Nanobody edits against ribosomal protein uL29

A lone tyrosine sits near the end of a helix in uL29, a protein of the large ribosomal subunit in Enterobacterales. It belongs to a mostly helical site where aliphatic side chains mix with charged ones. The structures and outcomes described here are all predictions, with no experimental measurements behind them.

Target sequence: MNNIVKLLNQKKNDTISVTLLQSELVKVLREHFNLRIQAKSGQLKQLHLLKKVRRNIASIKHYLSNNKKV

Starting nanobody (VHH): QVQLVESGGGVVQPGRSLRLSCAASGFTDDTILMGWYRQAPGKQRELVASISGIVDSTNYADSVKGRFTISRDNSKNTMYLQMNSLKPEDTAVYYCAKIDRGGPGLPEYWGQGTQVTVSS

In silico complex, binder last:
């Protein structure tokens, strides 16, 4: 049972998590651009989303940078 | 601590539907991604579906596209997987998982799993 948990964690770090996060980064970057356009036109009602999306982008980029060396 | 609890599994006939739920407890405001994984007996775990924490985007394995729909209800801190047109090949233990923004390594949390069995 403990070995199964360790194996799953190793596989998350090796392939599935990185590939999924790379795909998510592309989508979040696209959404960030859309939110910035909405904010410039005065149509964005939830301005806090810009900050939240920027934080996610930074966190994903940081993770991917560190895991390229591994 | 974040804890994830799956529910909604069961035994159904081919062609029927099930809806899985994943209830999150603890702090969830920093979610980057949530998803469903499955593991059939003797096979490796595979991604089934994922949904972004803050954007309107989803991702599906090719084997489930058009049949499964992932969604979430932030007011209930719950993620769902609607599974339609179920096939025997969908038989597996289904796990929900969550990746948060936070410390180095982006913490990952996993549920205990719920069994889905599709058989005649």
């Amino acid at each position: 049972m403990n070995n199964i948990v360790k194996l799953l964690n190793q596989k998350k770090n090796d392939t599935i998590s990185v590939t999924l996060l790379q795909s998510e980064l592309v989508k979040v970057l696209r959404e960030h651009f859309n939110l910035r356009i909405q904010a410039k036109s005065g149509q964005l009602k939830q301005l806090h989303l810009l900050k939240k999306v920027r934080r996610n982008i930074a966190s994903i980029k940081h993770y991917l940078s560190n895991n390229k060396k591994v | 601590q974040v804890q994830l609890v799956e529910s909604g599994g069961g035994v159904v006939q081919p062609g029927r539907s099930l809806r899985l739920s994943c209830a999150a407890s603890g702090f969830t405001d920093d979610t980057i991604l949530m998803g469903w994984y499955r593991q059939a007996p003797g096979k490796q775990r595979e991604l089934v579906a994922s949904i972004s924490g803050i954007v309107d985007s989803t991702n599906y394995a090719d084997s489930v596209k058009g049949r499964f729909t992932i969604s979430r209800d932030n007011s209930k801190n719950t993620m769902y997987l609607q599974m339609n047109s179920l096939k025997p090949e969908d038989t597996a233990v289904y796990y929900c998982a969550k990746i948060d923004r936070g410390g180095p390594g982006l913490p990952e949390y996993w549920g205990q799993g719920t069994q889905v069995t599709v058989s005649s």

Numbering is sequential along each chain and follows no antibody scheme. Each trial edits the template, meaning the best design so far.

Trial 1 makes L33R, N59L and E108Y. The binder's Leu33 in CDR1 packs against target Leu20 and Glu24, its Asn59 in CDR2 grazes target Leu20 and Lys27, and its Glu108 in CDR3 hydrogen-bonds to target Ser17. When binding is modelled, these edits hurt it. No reliable pose emerges, perhaps because a charge replaces a nonpolar contact, though any of the edits could be responsible.

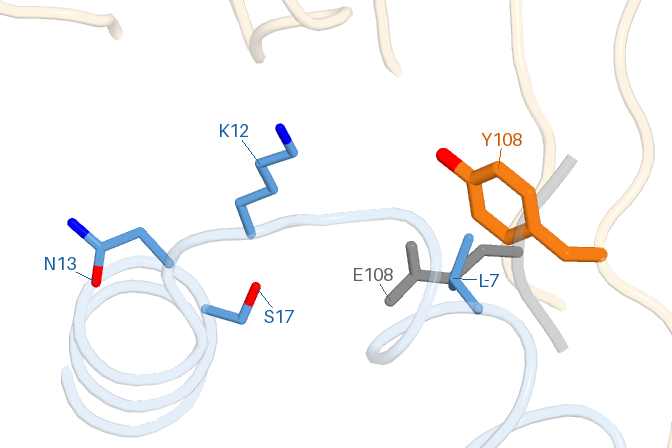
E108Y is shown with target Leu7, Lys12, Asn13 and Ser17, with the old side chain gray, the new one orange and target residues blue. Dashes in these pictures mark polar contacts in a single prediction; the description keeps to bonds found in a majority of the models.

Trial 2 pairs T31Y in CDR1 with E108R. The threonine brushes target Asn56, and the glutamate bonds to target Ser17. Introducing the pair decreases predicted affinity. The binder cannot be placed with confidence, so contacts offer no explanation.

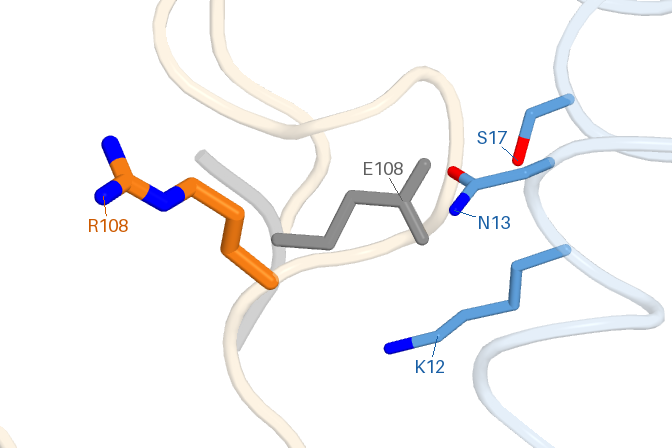
E108R is laid onto the template's pose beside target Lys12, Asn13 and Ser17.

Trial 3 makes V55P alone, replacing a CDR2 valine that rests on target Glu31. Predicted affinity worsens. The pose is uncertain, and although proline restricts a loop's backbone, the cause is unclear.

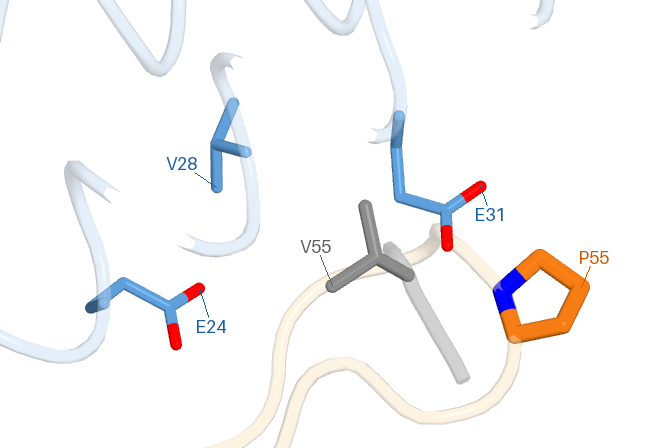
V55P is shown with target Glu24, Val28 and Glu31.

Trial 4 combines S52D and R101Y. The CDR2 serine hydrogen-bonds to target Glu24, while the CDR3 arginine lies against target Ser59 and the like-charged Arg55. In the computed evaluation, the pair hurts binding. No dependable pose results. An aspartate facing a glutamate would plausibly turn a hydrogen bond into repulsion, and losing the arginine may also matter.

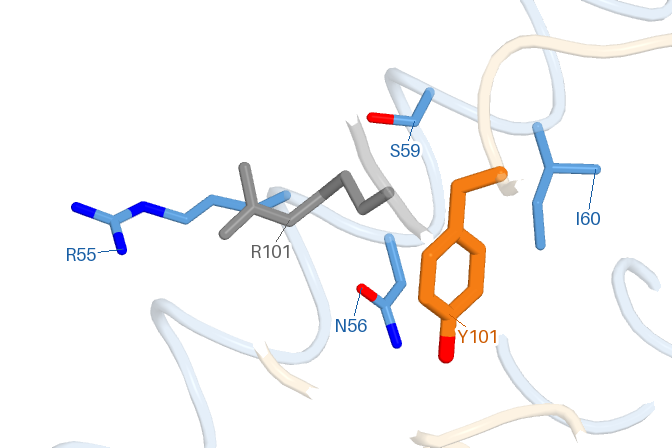
R101Y is laid onto the template's pose with target Arg55, Asn56, Ser59 and Ile60.

Trial 5 makes T31Y and D100L. The threonine only skims target Asn56, and the CDR3 aspartate has no lasting target contact. Introducing these edits lowers expected affinity. The binding mode is unresolved, and the sparse original contacts do not explain why.

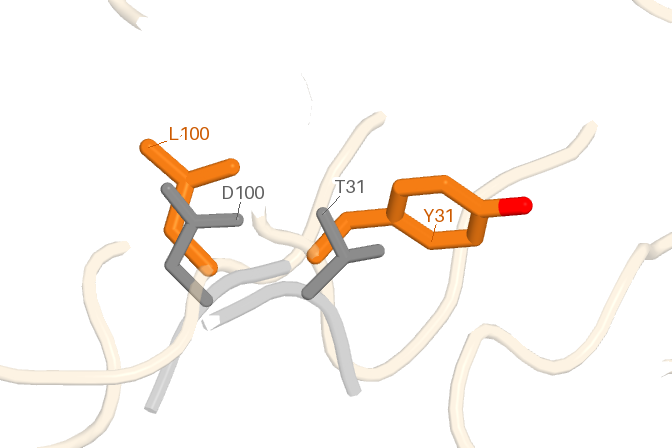
D100L and T31Y are shown with no target residue close enough to draw.

Trial 6 makes N59Y, R101D and G105I. The asparagine grazes target Leu20 and Lys27, the arginine leans on target Arg55 and Ser59, and the CDR3 glycine just reaches target Tyr63. Modelled affinity worsens, with no trustworthy pose. Aspartate should complement the charge of target Arg55, but it may be too short to replace arginine's packing. The other edits cloud that inference.

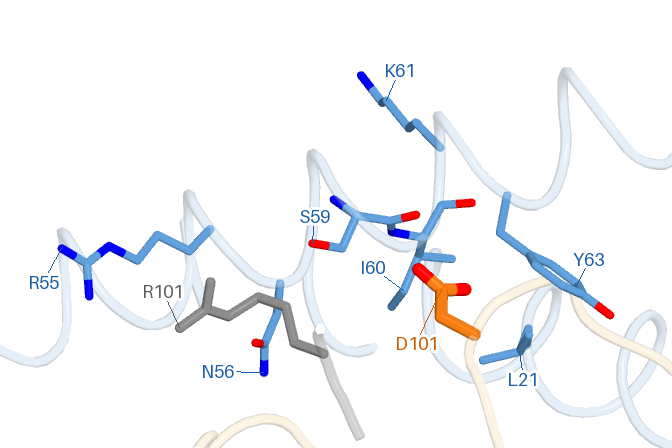
R101D is laid onto the template's pose among target residues including Arg55, Asn56, Ser59 and Tyr63.

Trial 7 makes S50F, S57R and G105Q. In the binder's CDR2, Ser50 brushes target Leu20 and Ser57 rests on target Lys27, while its Gly105 skims target Tyr63. Together the edits neither help nor hurt predicted binding appreciably, so the template stays. The phenylalanine packs against target Val5 and Leu20, the arginine keeps its contact and adds a salt bridge to target Glu31, and the glutamine grazes target Tyr63 and Asn67. However, the pose shifts and binder Thr58 loses its backbone hydrogen bond to target Lys27, which may offset the gains.

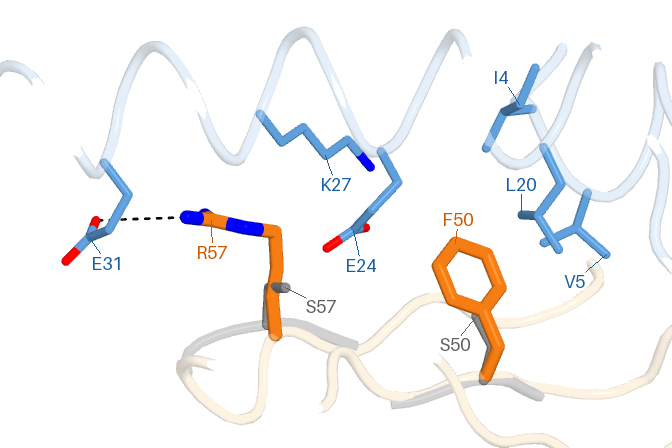
S50F and S57R are shown near target Val5, Leu20, Lys27 and Glu31, with the old binder laid onto the new pose.

Trial 8 combines V55P with P107R. The valine contacts target Glu31, and the CDR3 proline has no steady partner on the target. Introducing both increases predicted affinity, and this design becomes the template. Binder Pro55 still meets target Glu31, while the new arginine makes no stable contact. In a shifted pose, binder Ile32 gains target Asn56, binder Leu33 loses target Glu24, and binder Thr58 loses its bond to target Lys27. Since V55P alone fares worse, P107R makes the difference in this pairing, possibly through loop shape.

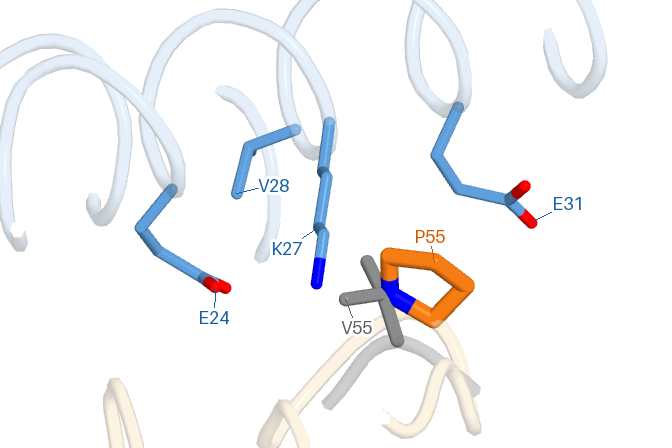
V55P is shown with target Glu24, Lys27, Val28 and Glu31.

Trial 9 makes D29Y, I54Y and L106F. The CDR1 aspartate forms a salt bridge with target Lys52, the CDR2 isoleucine packs against target Lys52 and Val53, and the CDR3 leucine nestles among target Ile16, Leu21, Ser59 and Tyr63. Computed affinity worsens sharply. No convincing pose remains, suggesting that the rings crowd surfaces suited to aliphatic side chains, that the salt bridge matters, or both.

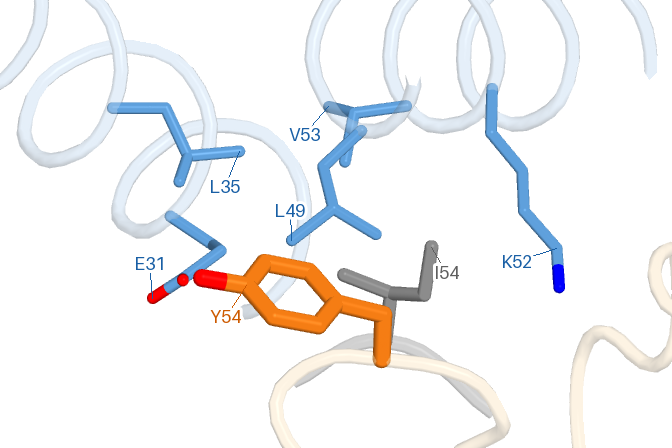
I54Y is laid onto the template's pose with target Glu31, Leu35, Leu49, Lys52 and Val53.

Trial 10 makes I32D, S57D and R101T. The CDR1 isoleucine sits against target Asn56 and Ile60, and the serine now only brushes target Lys27. The arginine lies along target Arg55 and Ser59 and hydrogen-bonds to target Asn56. When evaluated, the set hurts modelled binding and leaves the pose in doubt. Burying a carboxylate against target Ile60 could be costly, as could shortening the arginine.

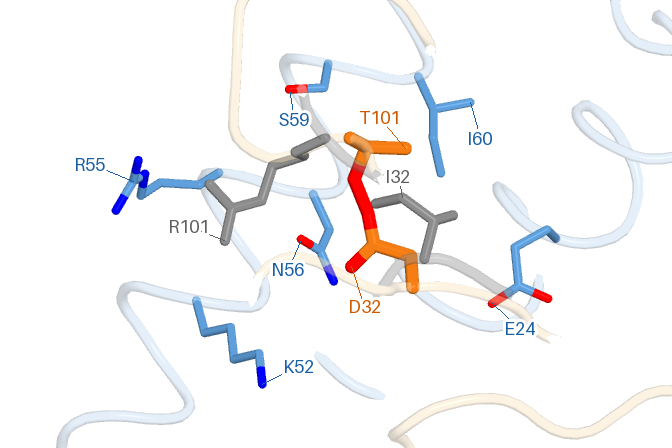
R101T and I32D are laid onto the template's pose near target Arg55, Asn56, Ser59 and Ile60.

Trial 11 makes R101F, G105S and L106M in CDR3. The arginine engages target Arg55, Asn56 and Ser59, the glycine has no persistent contact, and the leucine touches target Ile16, Leu21, Ser59 and Tyr63. Introducing these edits greatly decreases predicted affinity. The binder finds no clear placement, perhaps because two of its main contact residues change at once.

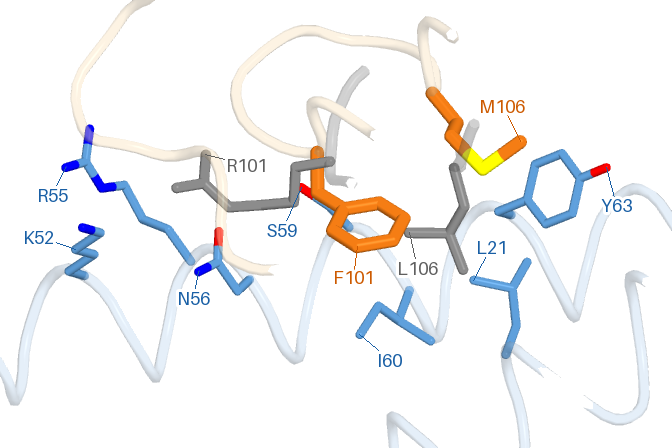
R101F and L106M are shown with target residues including Leu21, Arg55, Asn56, Ser59 and Tyr63.

Trial 12 pairs L33Y with S52Q. The leucine rests on target Leu20, and the serine hydrogen-bonds to target Glu24. Expected affinity falls steeply, and no reliable pose emerges. Both side chains grow, and glutamine may be too long to reproduce serine's bond, but neither edit is tested alone.

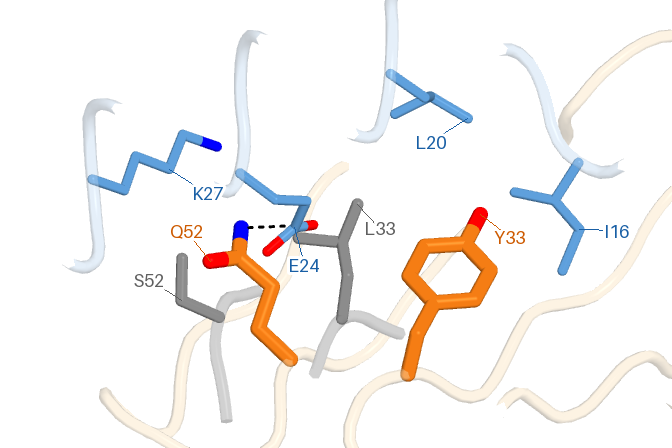
S52Q and L33Y are shown with target Ile16, Leu20, Glu24 and Lys27.

Trial 13 makes E108Q alone, at a glutamate that now lies against target Ile16. The edit helps predicted binding and joins the template. Glutamine keeps the same contact, so the likely benefit is the removal of a negative charge beside a nonpolar residue, in a target stretch that also carries Asp14.

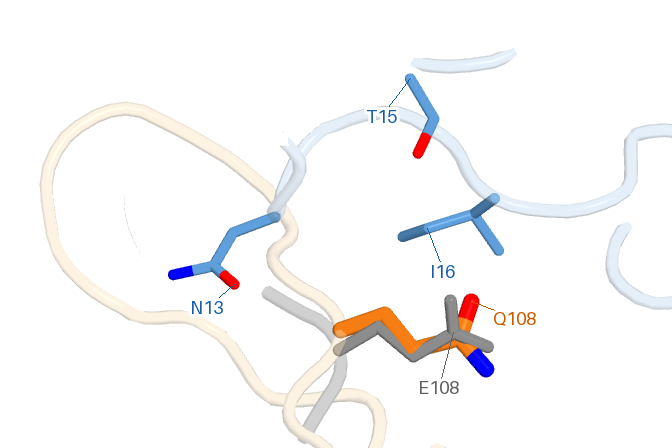
E108Q is shown with target Asn13, Thr15 and Ile16.

Trial 14 makes L33F, replacing the leucine that touches target Leu20. Introducing it leaves computed affinity about the same, and it is not carried forward. The ring reaches target Leu20 and Glu24, while target Lys27 gains a hydrogen bond from binder Ser52 and packing from binder Pro55. A larger nonpolar side chain seems tolerated here, but the added contacts bring no clear advantage.

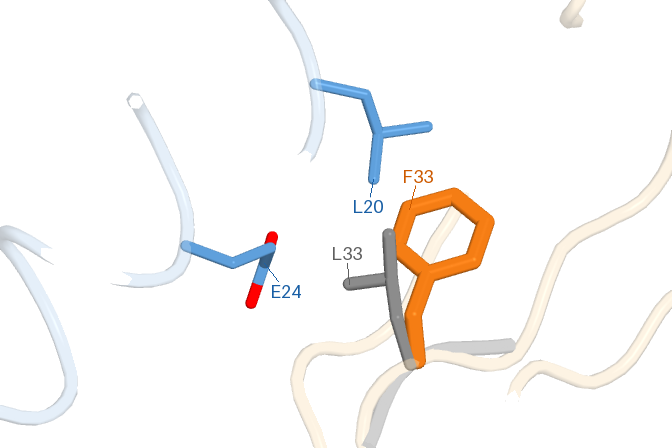
L33F is shown with target Leu20 and Glu24.

Trial 15 combines L33W and L106D. The first leucine meets target Leu20, and the second sits among target Leu21, Ser59, Ile60 and Tyr63. Predicted affinity worsens greatly, with the pose unresolved. A charge in that largely hydrophobic patch is a likely cause, although tryptophan's bulk may contribute.

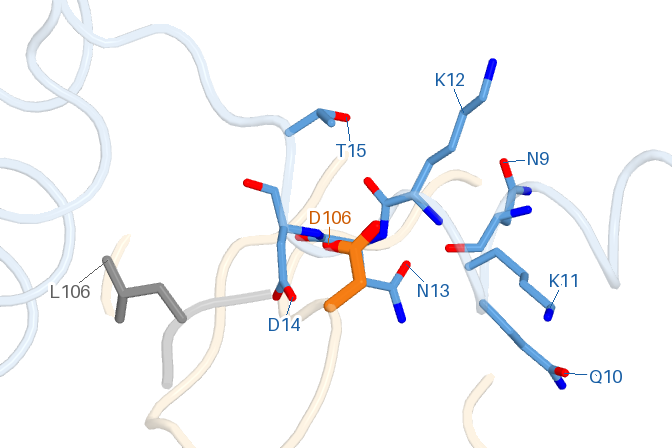
L106D is laid onto the template's pose, with target residues Asn9 through Thr15 drawn.

Trial 16 makes T31Y and G102Y. The threonine grazes target Asn56, and the CDR3 glycine has no consistent contact. In the modelled evaluation the pair helps binding, and both edits enter the template. Neither tyrosine adds a contact, but binder Pro55 gains packing against target Lys27 and Val28, and binder Ser57 hydrogen-bonds to target Lys27. The benefit may therefore be indirect. T31Y also appears in two poorer designs, so it cannot be assumed helpful by itself.

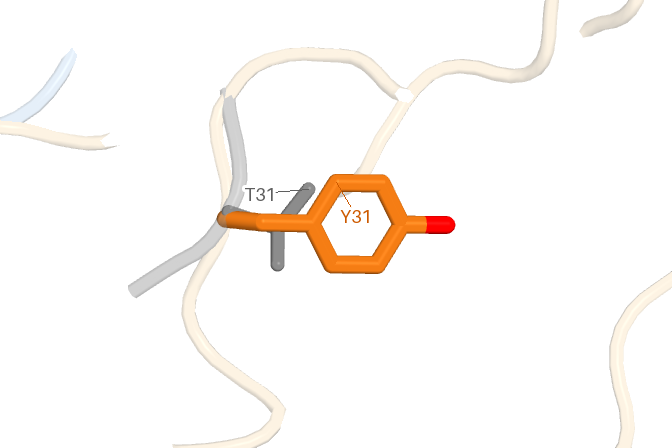
T31Y is shown with no target residue near enough to draw.

Trial 17 makes D100V, R107K and Q108I in CDR3. The aspartate has no steady contact, the arginine skims target Ile16, and the glutamine packs against that same residue. Introducing the set increases predicted affinity, and all three are kept. The isoleucine contacts target Asp14 and Ile16, the lysine still only skims Ile16, and the valine finds no lasting partner. Binder Ser57 loses its bond to target Lys27. Better nonpolar packing at binder position 108 is a plausible reason, though no variant isolates it.

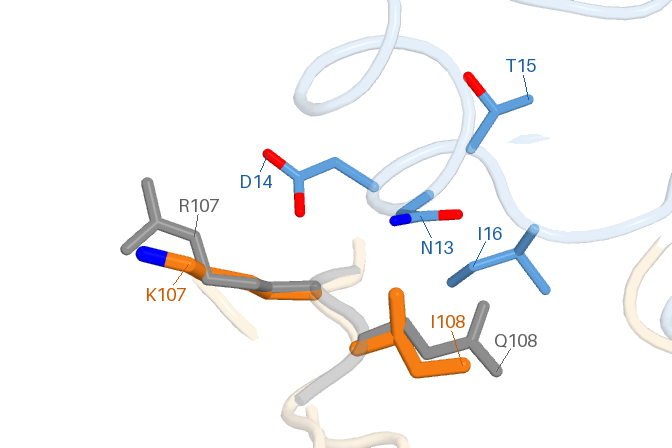
Q108I and R107K are shown with target Asn13, Asp14, Thr15 and Ile16.

The best design overall is that of trial 17, which differs from the start by T31Y, V55P, D100V, G102Y, P107K and E108I. Its predicted binding is far better than the starting nanobody's, and its modelled interface is moderately confident.

Final sequence: QVQLVESGGGVVQPGRSLRLSCAASGFTDDYILMGWYRQAPGKQRELVASISGIPDSTNYADSVKGRFTISRDNSKNTMYLQMNSLKPEDTAVYYCAKIVRYGPGLKIYWGQGTQVTVSS

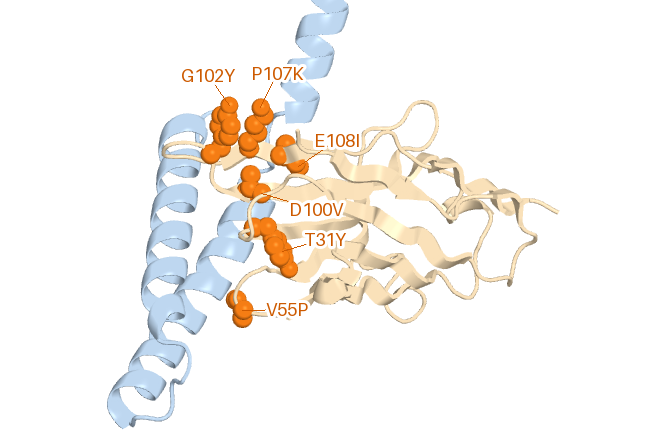
The whole final complex is shown with the target pale blue, the binder pale orange and the side chains that differ from the start as orange spheres.

The predictions favor an aliphatic core at this interface. Binder Leu106 sits among target Ile16, Leu21, Ser59, Ile60 and Tyr63, supported by binder Ile32 on target Asn56 and Ile60, and binder Ile54 on target Lys52 and Val53. Binder position 33 accepts leucine or phenylalanine against target Leu20. Beside target Ile16, binder position 108 does better uncharged, as glutamine or, with accompanying edits, isoleucine.

The favored polar contacts are the binder's small Ser52 bonding to target Glu24, a CDR1 aspartate (Asp30 in the final design) pairing with target Lys52, and the binder's long Arg101 bonding to target Asn56 despite the positive charge nearby. The predictions argue against putting charges into the core, or adding several rings to it at once. Every design that alters binder position 32, 52, 54, 101 or 106 is predicted to bind worse, though always with other edits present. Keep those residues and vary the loop positions around them, where an edit's value can depend on its partners, as it may for V55P.